Researcher: The target is ribosome-binding factor A from Nesterenkonia, a bacterial protein that helps the small ribosomal subunit mature. Its site spans a long C-terminal helix, nearby strands and loops, and part of the N-terminal helix.

The target sequence is MADPARASRLAARIKVIVAEALRTRVKDDRAERITITDARVTNDLQHATVYYTVLADDEEAKAEGAELLETNRGALRHEMGRQLSIRLTPTLEFVADEIPESAAHLEDLLRKAREQDERVKNLRGNAEPVNDDAYRSQGE

The starting design, a 90-residue helical minibinder, is SEVEEFRRKMEELLEAPEEELLDIAEALINIIRAVMFDEEKARRLERILEEAYNRLMREKGKDHSKETRLKFRIIDRLLEYVREKIRELQ

Predicted complex (target, then binder):
């Protein structure tokens, strides 16, 4: 039966497996320009989509990346199936990831948030924390 | 409350167009930061994010539009962030 939690866990595994297979099974130095950025699996576990970016500024290099992935799709799907050890290997589709600027902006927001978090932790560490409900919830 | 505000903002995220998503993500981050020392509230935010992920997967799992892609990315990255904060309390 379809299970969204299983699809999510499988997608996370597929992302890692395909990224590794791209580096170990594709004997073409142009594969080094390709980064696997995400994966999704349909809830019936039959279809996997892998998202990627190409480290390049021109359309020719991006087209070469797309062609390299399509040429090697069968081999990558085979390795994915081998490592997943499941009854039916999902189909494998590659989609160019078109959100790199937005994704970079999101990472910058998180980086800034973590920097601010460290400042707050340092201030709490320098000043004795006021006892509150958070400390009581830790037990003793 | 922070938890109800987070829930409302998550509903906005799921229905928002692409151009609004990063502003909503920043608001969600700020709410996570506001509760990052309160384990109970942080875990409730984690559950809200998990529910949103499952809903988006059911409704848009095969949709590859920039809008849907960014929604998934935001939810996934915020889950990682809130889980990081929960681990820091333990």
């Amino acid at each position: 039966m379809a299970d969204p939690a299983r699809a999510s866990r499988l997608a996370a595994r597929i992302k890692v497996i395909v990224a590794e297979a791209l580096r170990t099974r594709v004997k073409d130095d142009r594969a080094e320009r390709i980064t696997i950025t995400d994966a999704r699996v349909t809830n019936d576990l039959q279809h996997a989509t892998v998202y990627y970016t190409v480290l390049a500024d021109d359309e020719e290099a991006k087209a070469e990346g797309a062609e390299l992935l399509e040429t090697n799709r069968g081999a990558l799907r085979h390795e994915m199936g081998r490592q997943l050890s499941i009854r039916l290997t999902p189909t494998l589709e590659f989609v160019a990831d078109e959100i790199p600027e937005s994704a970079a902006h999101l990472e910058d927001l998180l980086r800034k948030a973590r920097e601010q978090d460290e400042r707050v932790k340092n201030l709490r560490g320098n000043a004795e924390p006021v006892n509150d409900d958070a400390y009581r919830s830790q037990g003793e | 409350s922070e938890v109800e505000e987070f829930r409302r903002k998550m509903e906005e995220l799921l229905e928002a167009p692409e151009e609004e998503l990063l502003d909503i993500a920043e608001a969600l981050i700020n709410i996570i930061r506001a509760v990052m020392f309160d384990e109970e509230k942080a875990r409730r935010l984690e559950r809200i994010l998990e529910e949103a992920y499952n809903r988006l997967m059911r409704e848009k799992g095969k949709d590859h539009s920039k809008e849907t892609r960014l929604k998934f990315r935001i939810i996934d990255r915020l889950l990682e962030y809130v889980r990081e904060k929960i681990r820091e309390l333990q």

Modeller: Every structure and binding effect here is inferred by computation, not observed. Each variant carries substitutions in the binder and is compared with the incumbent, the best design so far.

Researcher: What affinity change is expected from Met57Glu with Arg73Lys?

Modeller: A predicted increase, so this becomes the incumbent. In the binder's third helix, Met57 only lies against target Arg40, whereas Glu57 forms a salt bridge with it and a hydrogen bond to the target's Asn43 backbone. In the fourth helix, Lys73 moves a salt bridge from target Asp97 to Asp38. Either substitution could be responsible.

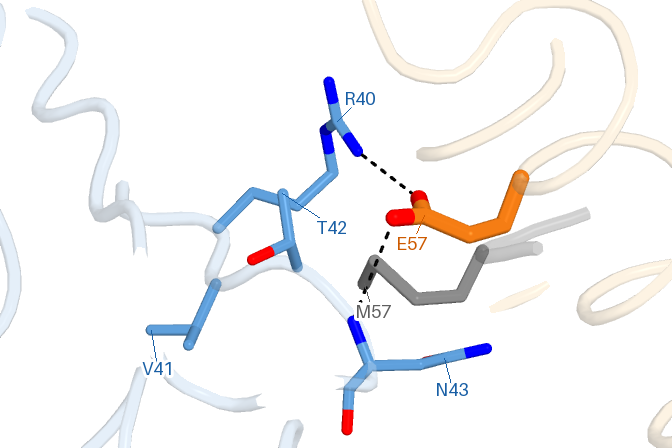
Met57Glu beside target Arg40, Thr42 and Asn43, with the old side chain gray, the new one orange and target residues blue. Only one of the repeated predictions is pictured each time, with dashes for its possible hydrogen bonds; only those that persist from model to model count as bonds in the text.

Researcher: Would Arg33Ala with Leu70Ala hurt binding?

Modeller: Yes, it's predicted to hurt. Arg33, in the second helix, rests on target Ala113 and Gln116 and pairs with Asp117, while Leu70 covers target Ile99 and Ser102. The alanines are too short to keep much of this.

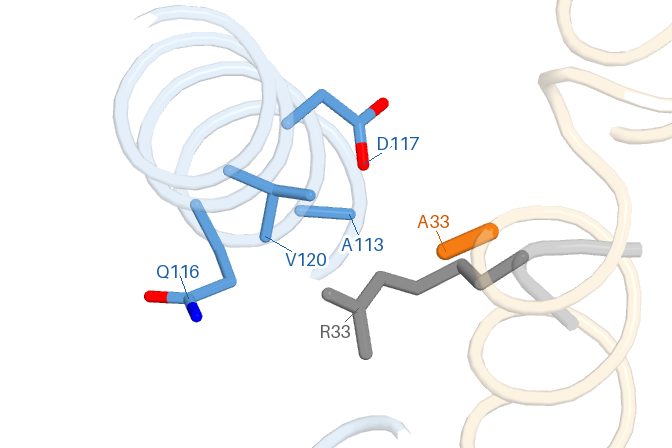
Arg33Ala near target Ala113, Gln116 and Asp117.

Researcher: In short, what should Arg69Gln do?

Modeller: It is expected to enhance binding, and it is carried forward. This fourth-helix arginine forms salt bridges with target Asp38 and Asp97. Glutamine gives them up, but hydrogen-bonds to Asp97 and stays against target Tyr51 and Ile99. A smaller, neutral polar group may fit better here, despite the acids nearby.

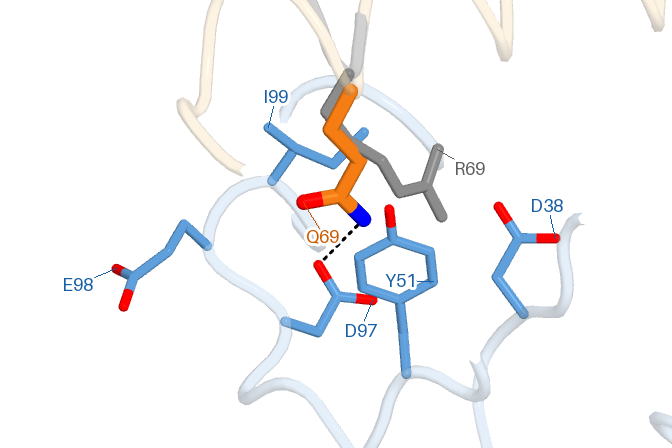
Arg69Gln among target Asp38, Tyr51, Asp97 and Ile99.

Researcher: Would Glu2Tyr with Arg44Glu help or hurt?

Modeller: Neither, by prediction, so the incumbent stays. These positions, in the first and third helices, make no lasting contact with the target before or after.

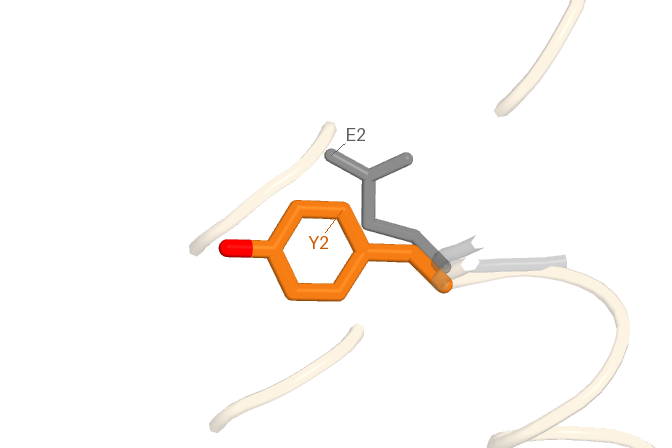
Glu2Tyr, with no target residue close enough to draw.

Researcher: How should affinity change with Gln69Arg and Asp76Glu?

Modeller: A decrease is predicted. Arg69 regains its salt bridges to target Asp38 and Asp97, and the longer Glu76 newly reaches target Ser8 with a hydrogen bond. Given the earlier result at 69, arginine is the likelier cause.

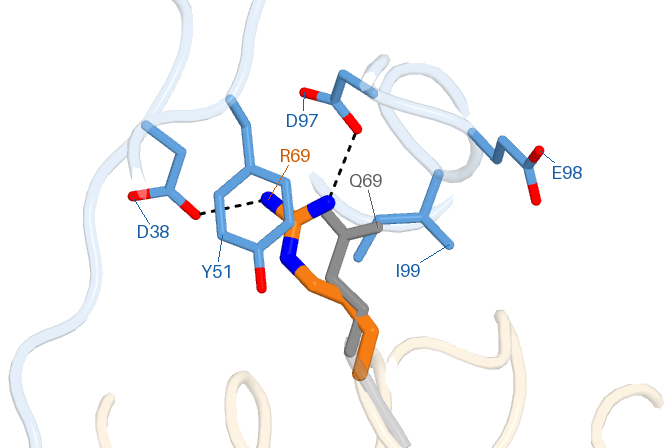
Gln69Arg near target Asp38, Tyr51 and Asp97.

Researcher: Would Phe72Trp with Ile74Leu weaken binding?

Modeller: No, likely no real effect, and neither is kept. Both sit in the fourth helix, where either aromatic ring lies against target Arg40 and either aliphatic chain meets target Leu106.

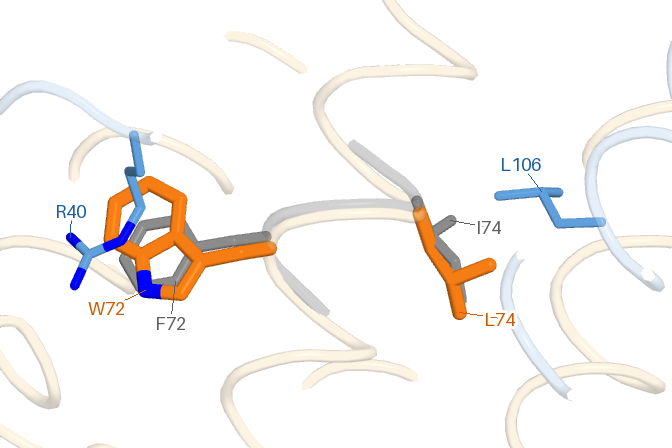
Phe72Trp and Ile74Leu with target Arg40 and Leu106.

Researcher: Briefly, what about Ala25Tyr with Gln69Met?

Modeller: Expected to diminish binding. Second-helix Ala25 only grazes target Leu106, while tyrosine hydrogen-bonds to its backbone and also touches target Leu109. Met69 keeps glutamine's packing but loses the hydrogen bond to target Asp97. That loss may matter, though the tyrosine's bulk could too, since binder Glu26 leaves target Leu109.

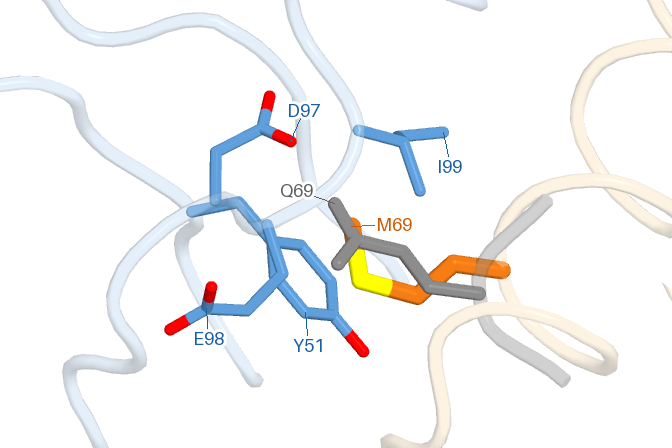
Gln69Met beside target Tyr51, Asp97 and Ile99.

Researcher: Does Arg33Glu with Lys73Trp help or hurt?

Modeller: It hurts, in the prediction. Glu33 puts a negative charge beside target Asp117, arginine's salt-bridge partner. Trp73 spreads over target Asp38, Ile99 and Ala103 but cannot pair with the aspartate as lysine does. Both remove a complementary charge, so either may contribute.

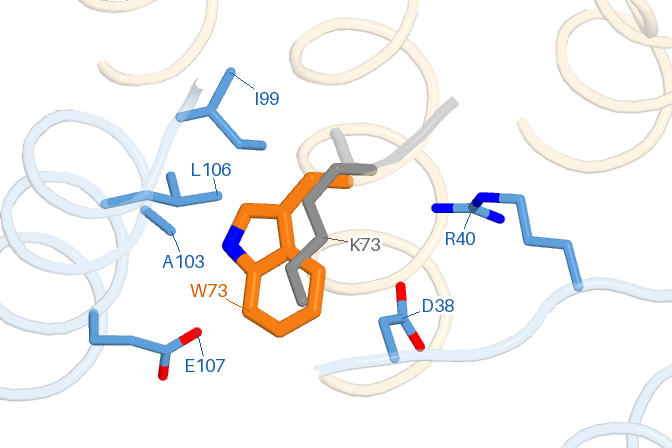
Lys73Trp among target Asp38, Ile99 and Ala103.

Researcher: What affinity change is expected for Glu18Arg with Lys73Glu?

Modeller: A large predicted decrease. Position 18, in the second helix, goes from no contact to brushing target Ile99. Glu73 loses the bridge to target Asp38 and sits near target Glu107, so repulsion in this acidic patch is the likelier explanation.

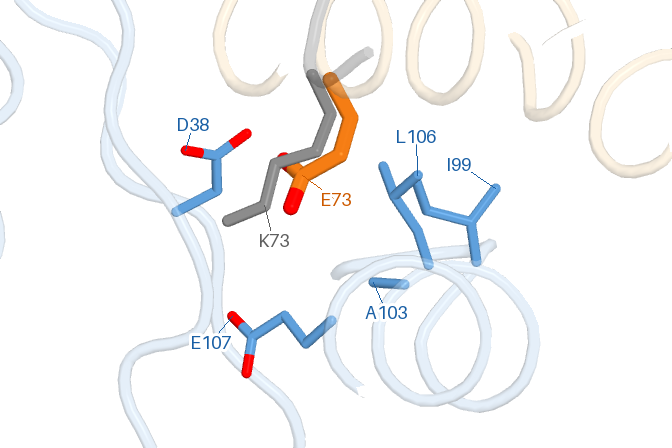
Lys73Glu near target Asp38, Ile99 and Glu107.

Researcher: Would Ile74Val with Glu88Asp hurt?

Modeller: No, little change is predicted, and the incumbent stands. Valine almost loses touch with target Leu106, suggesting that this contact contributes little. At the end of the fourth helix, Asp88 preserves the salt bridge to target Lys121 and no longer lies near target Glu118.

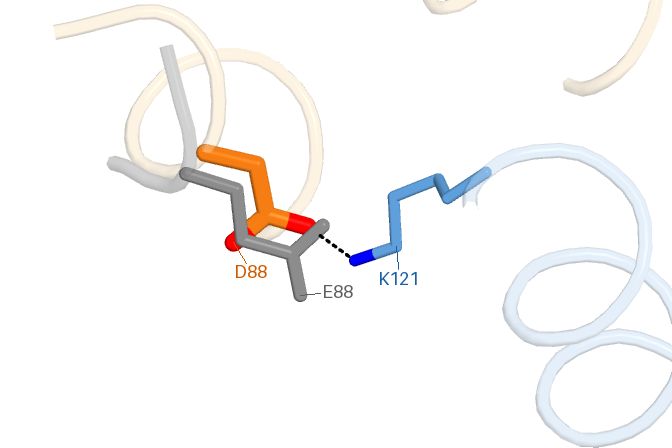
Glu88Asp beside target Lys121.

Researcher: What is the short answer for Phe37Gln with Gln69Asn?

Modeller: Expected to weaken binding. From the loop after the second helix, Phe37 covers target Val120, Lys121 and Arg124. Glutamine keeps only Arg124, adding a hydrogen bond to it. Asn69, shorter than glutamine, loses the hydrogen bond to target Asp97. Their costs cannot be separated here.

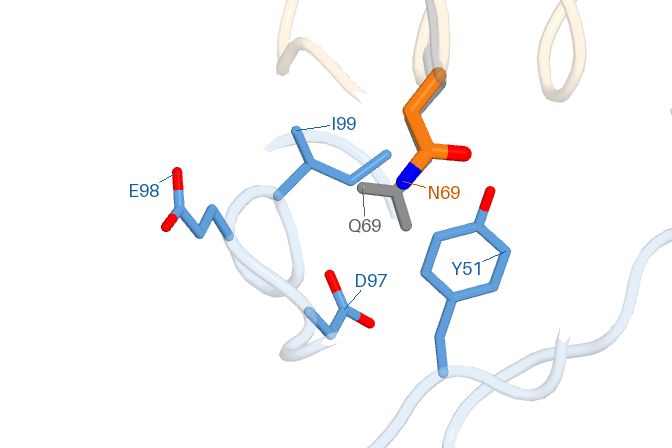
Gln69Asn near target Tyr51, Asp97 and Ile99.

Researcher: Would Ala16Gly with Glu84Thr help or hurt?

Modeller: Help, by prediction, making this the new incumbent. Loop position 16 stays clear of the target, and Thr84, in the fourth helix, gives up glutamate's salt bridge to target Arg114 without replacing it. These contacts don't explain the gain.

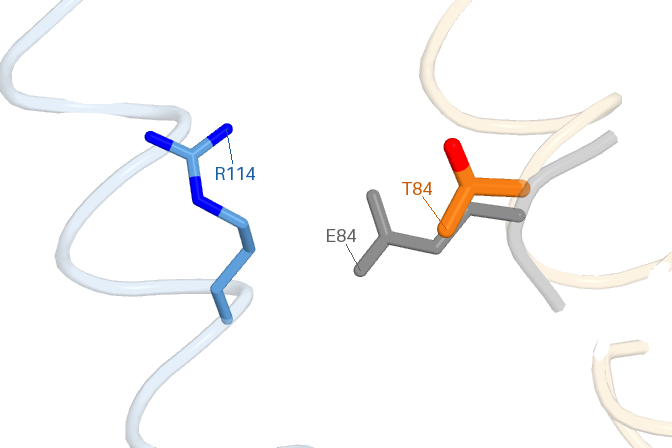
Glu84Thr near target Arg114.

Researcher: What should Phe37Ser do to affinity?

Modeller: A decrease is expected. Serine scarcely reaches target Arg124 and leaves Val120 and Lys121, while binder Met36 also slips off Val120. This substitution comes alone, so it suggests a need for a broad nonpolar surface here, consistent with the Gln37 variant.

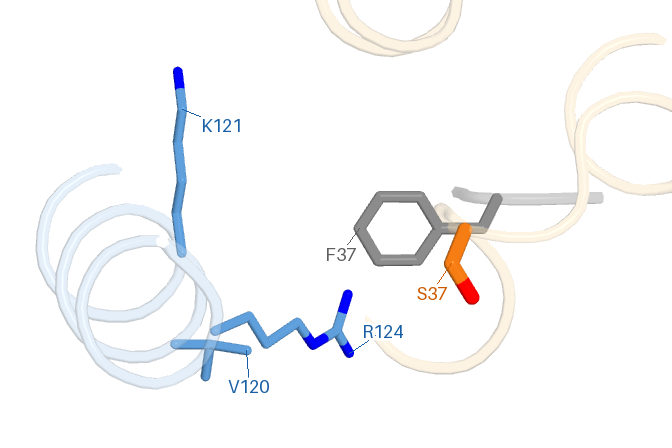
Phe37Ser beside target Val120, Lys121 and Arg124.

Researcher: Would Asn54Tyr with Leu78Asp hurt binding?

Modeller: Yes, it's predicted to hurt badly. In the incumbent, third-helix Asn54 hydrogen-bonds to target Asn43, and fourth-helix Leu78 lightly touches target Leu110. The variant has no reliable modelled placement, so its contacts are unknown. A charge in place of leucine might disturb the binder's own packing, but that is conjecture.

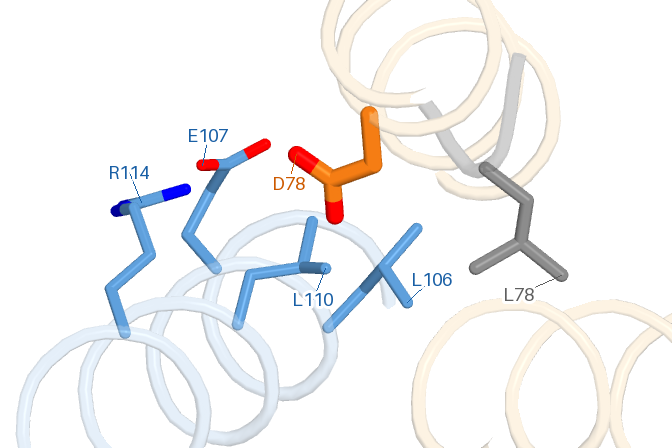
Leu78Asp laid onto the incumbent's pose, near target Leu106, Leu110 and Arg114.

Researcher: Briefly, what does Gln69Arg do alone in this incumbent?

Modeller: It is expected to diminish binding greatly. Gln69 now hydrogen-bonds to the backbone of target Ala96 and Glu98. Arginine trades that for salt bridges with target Asp38 and Asp97, and binder Lys73 comes off target Ile99. Glutamine's close fit to the backbone seems worth more than the charge pairing.

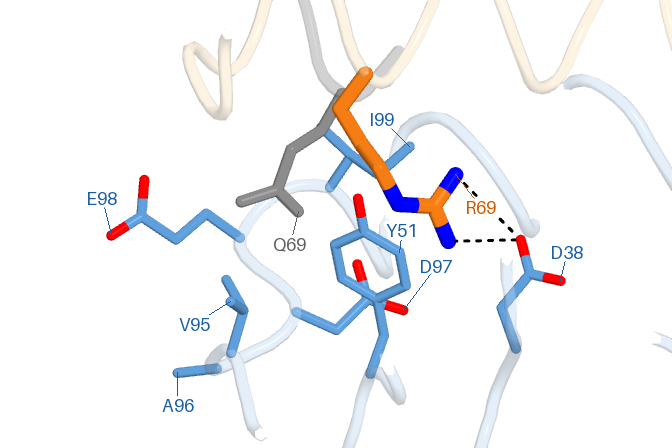
Gln69Arg among target Asp38, Ala96, Asp97 and Glu98.

Researcher: Does Leu70Ala with Tyr81Ala help or hurt?

Modeller: It hurts considerably, by prediction. Ala70 keeps target Ile99 but loses Ser102. Fourth-helix Tyr81 lays its ring on target Leu110 and Arg114 and hydrogen-bonds to Asp117, all of which alanine forfeits. That looks like the greater loss, though it isn't isolated.

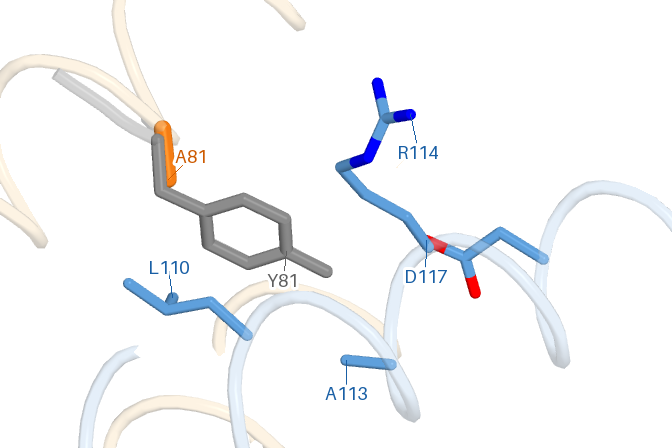
Tyr81Ala near target Leu110, Arg114 and Asp117.

Researcher: What affinity change is expected from Lys73Leu with Ile74Leu?

Modeller: A predicted decrease. Leu73 touches target Ile99, Ala103 and Leu106 but has no charge for Asp38. Leu74 still meets target Leu106 and was tolerated alongside Trp72, which points toward the missing lysine.

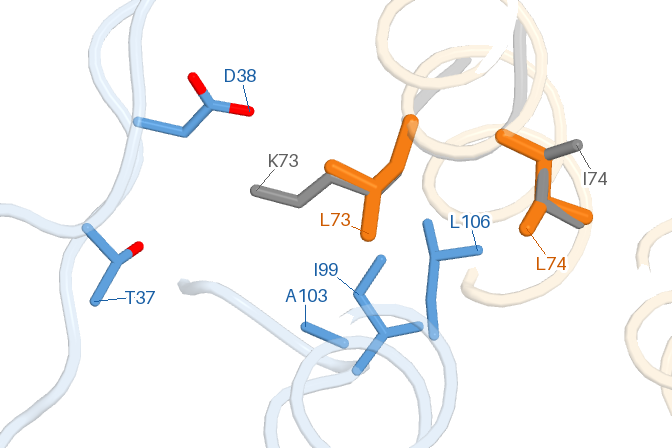
Lys73Leu and Ile74Leu near target Asp38, Ile99, Ala103 and Leu106.

Researcher: Would Glu57Met with Gln69Arg hurt?

Modeller: Yes, a large loss is predicted. Glu57, which in this incumbent simply rests on target Thr42, gives way to a methionine against target Asn43. Arg69 again swaps backbone hydrogen bonds for salt bridges. Since it causes a large predicted loss alone, this says little about position 57.

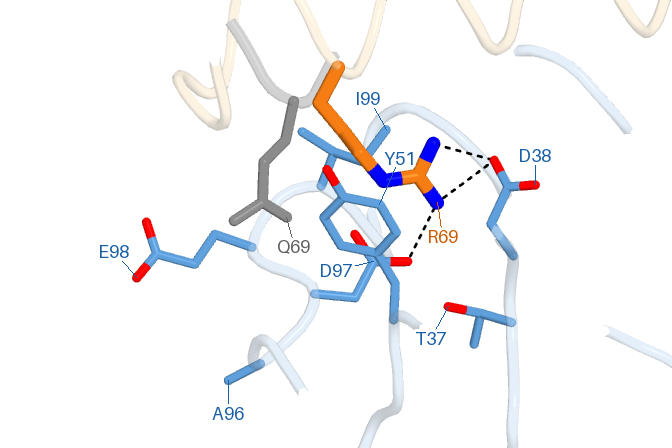
Gln69Arg beside target Asp38, Ala96, Asp97 and Glu98.

Researcher: In short, what about Leu22Gly with Gln69Tyr?

Modeller: Expected to diminish binding sharply. Second-helix Leu22 nestles against target Ser102, His105 and Leu106, whereas glycine makes only glancing contact and tends to destabilize helices. Tyr69 hydrogen-bonds to target Asp38 instead of the Ala96 and Glu98 backbone. Both plausibly contribute.

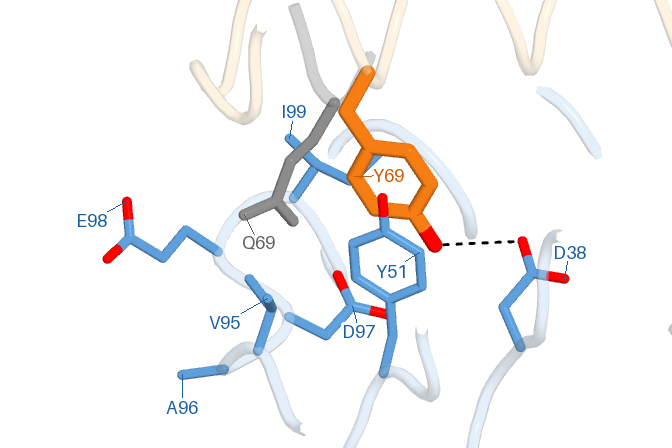
Gln69Tyr near target Asp38, Tyr51, Ala96 and Glu98.

Researcher: Which design comes out best overall?

Modeller: The incumbent carrying Ala16Gly, Met57Glu, Arg69Gln, Arg73Lys and Glu84Thr. It is predicted to bind far better than the start, with a confidently modelled interface.

Its sequence is SEVEEFRRKMEELLEGPEEELLDIAEALINIIRAVMFDEEKARRLERILEEAYNRLEREKGKDHSKETQLKFKIIDRLLEYVRTKIRELQ

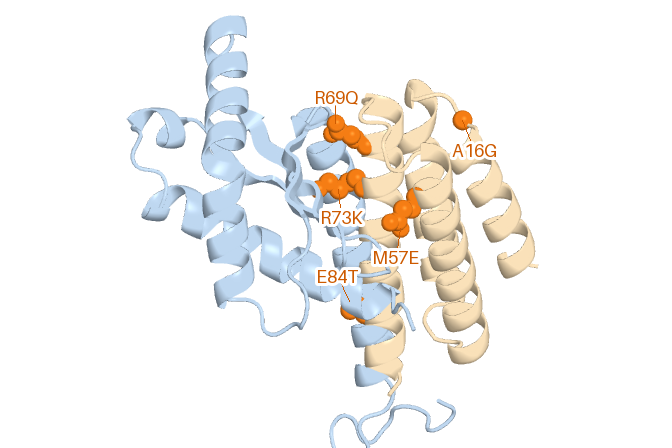
The final complex, with the target pale blue, the binder pale orange and side chains that differ from the start as orange spheres.

Researcher: What does this target want from a binder?

Modeller: Along the target's long helix, the predictions favor substantial nonpolar side chains: binder Leu22 and Leu70 around target Ser102, Tyr81 on target Leu110, and Phe37 on target Val120. They also favor positive charges at binder 33 and 73, facing target Asp117 and Asp38. Of these positions, only 37 is tested alone.

The clearest preference is for glutamine at binder 69, which can hydrogen-bond to the target's backbone around Ala96 and Glu98. Binder 72, 74 and 88 appear to tolerate conservative substitutions, while the individual value of Gly16, Glu57 and Thr84 is unresolved.

The predictions argue against shrinking the nonpolar anchors, putting acids at 33 or 73, replacing Lys73 with a hydrophobic residue, or combining Tyr54 with Asp78. They also disfavor arginine at 69, even though it adds salt bridges.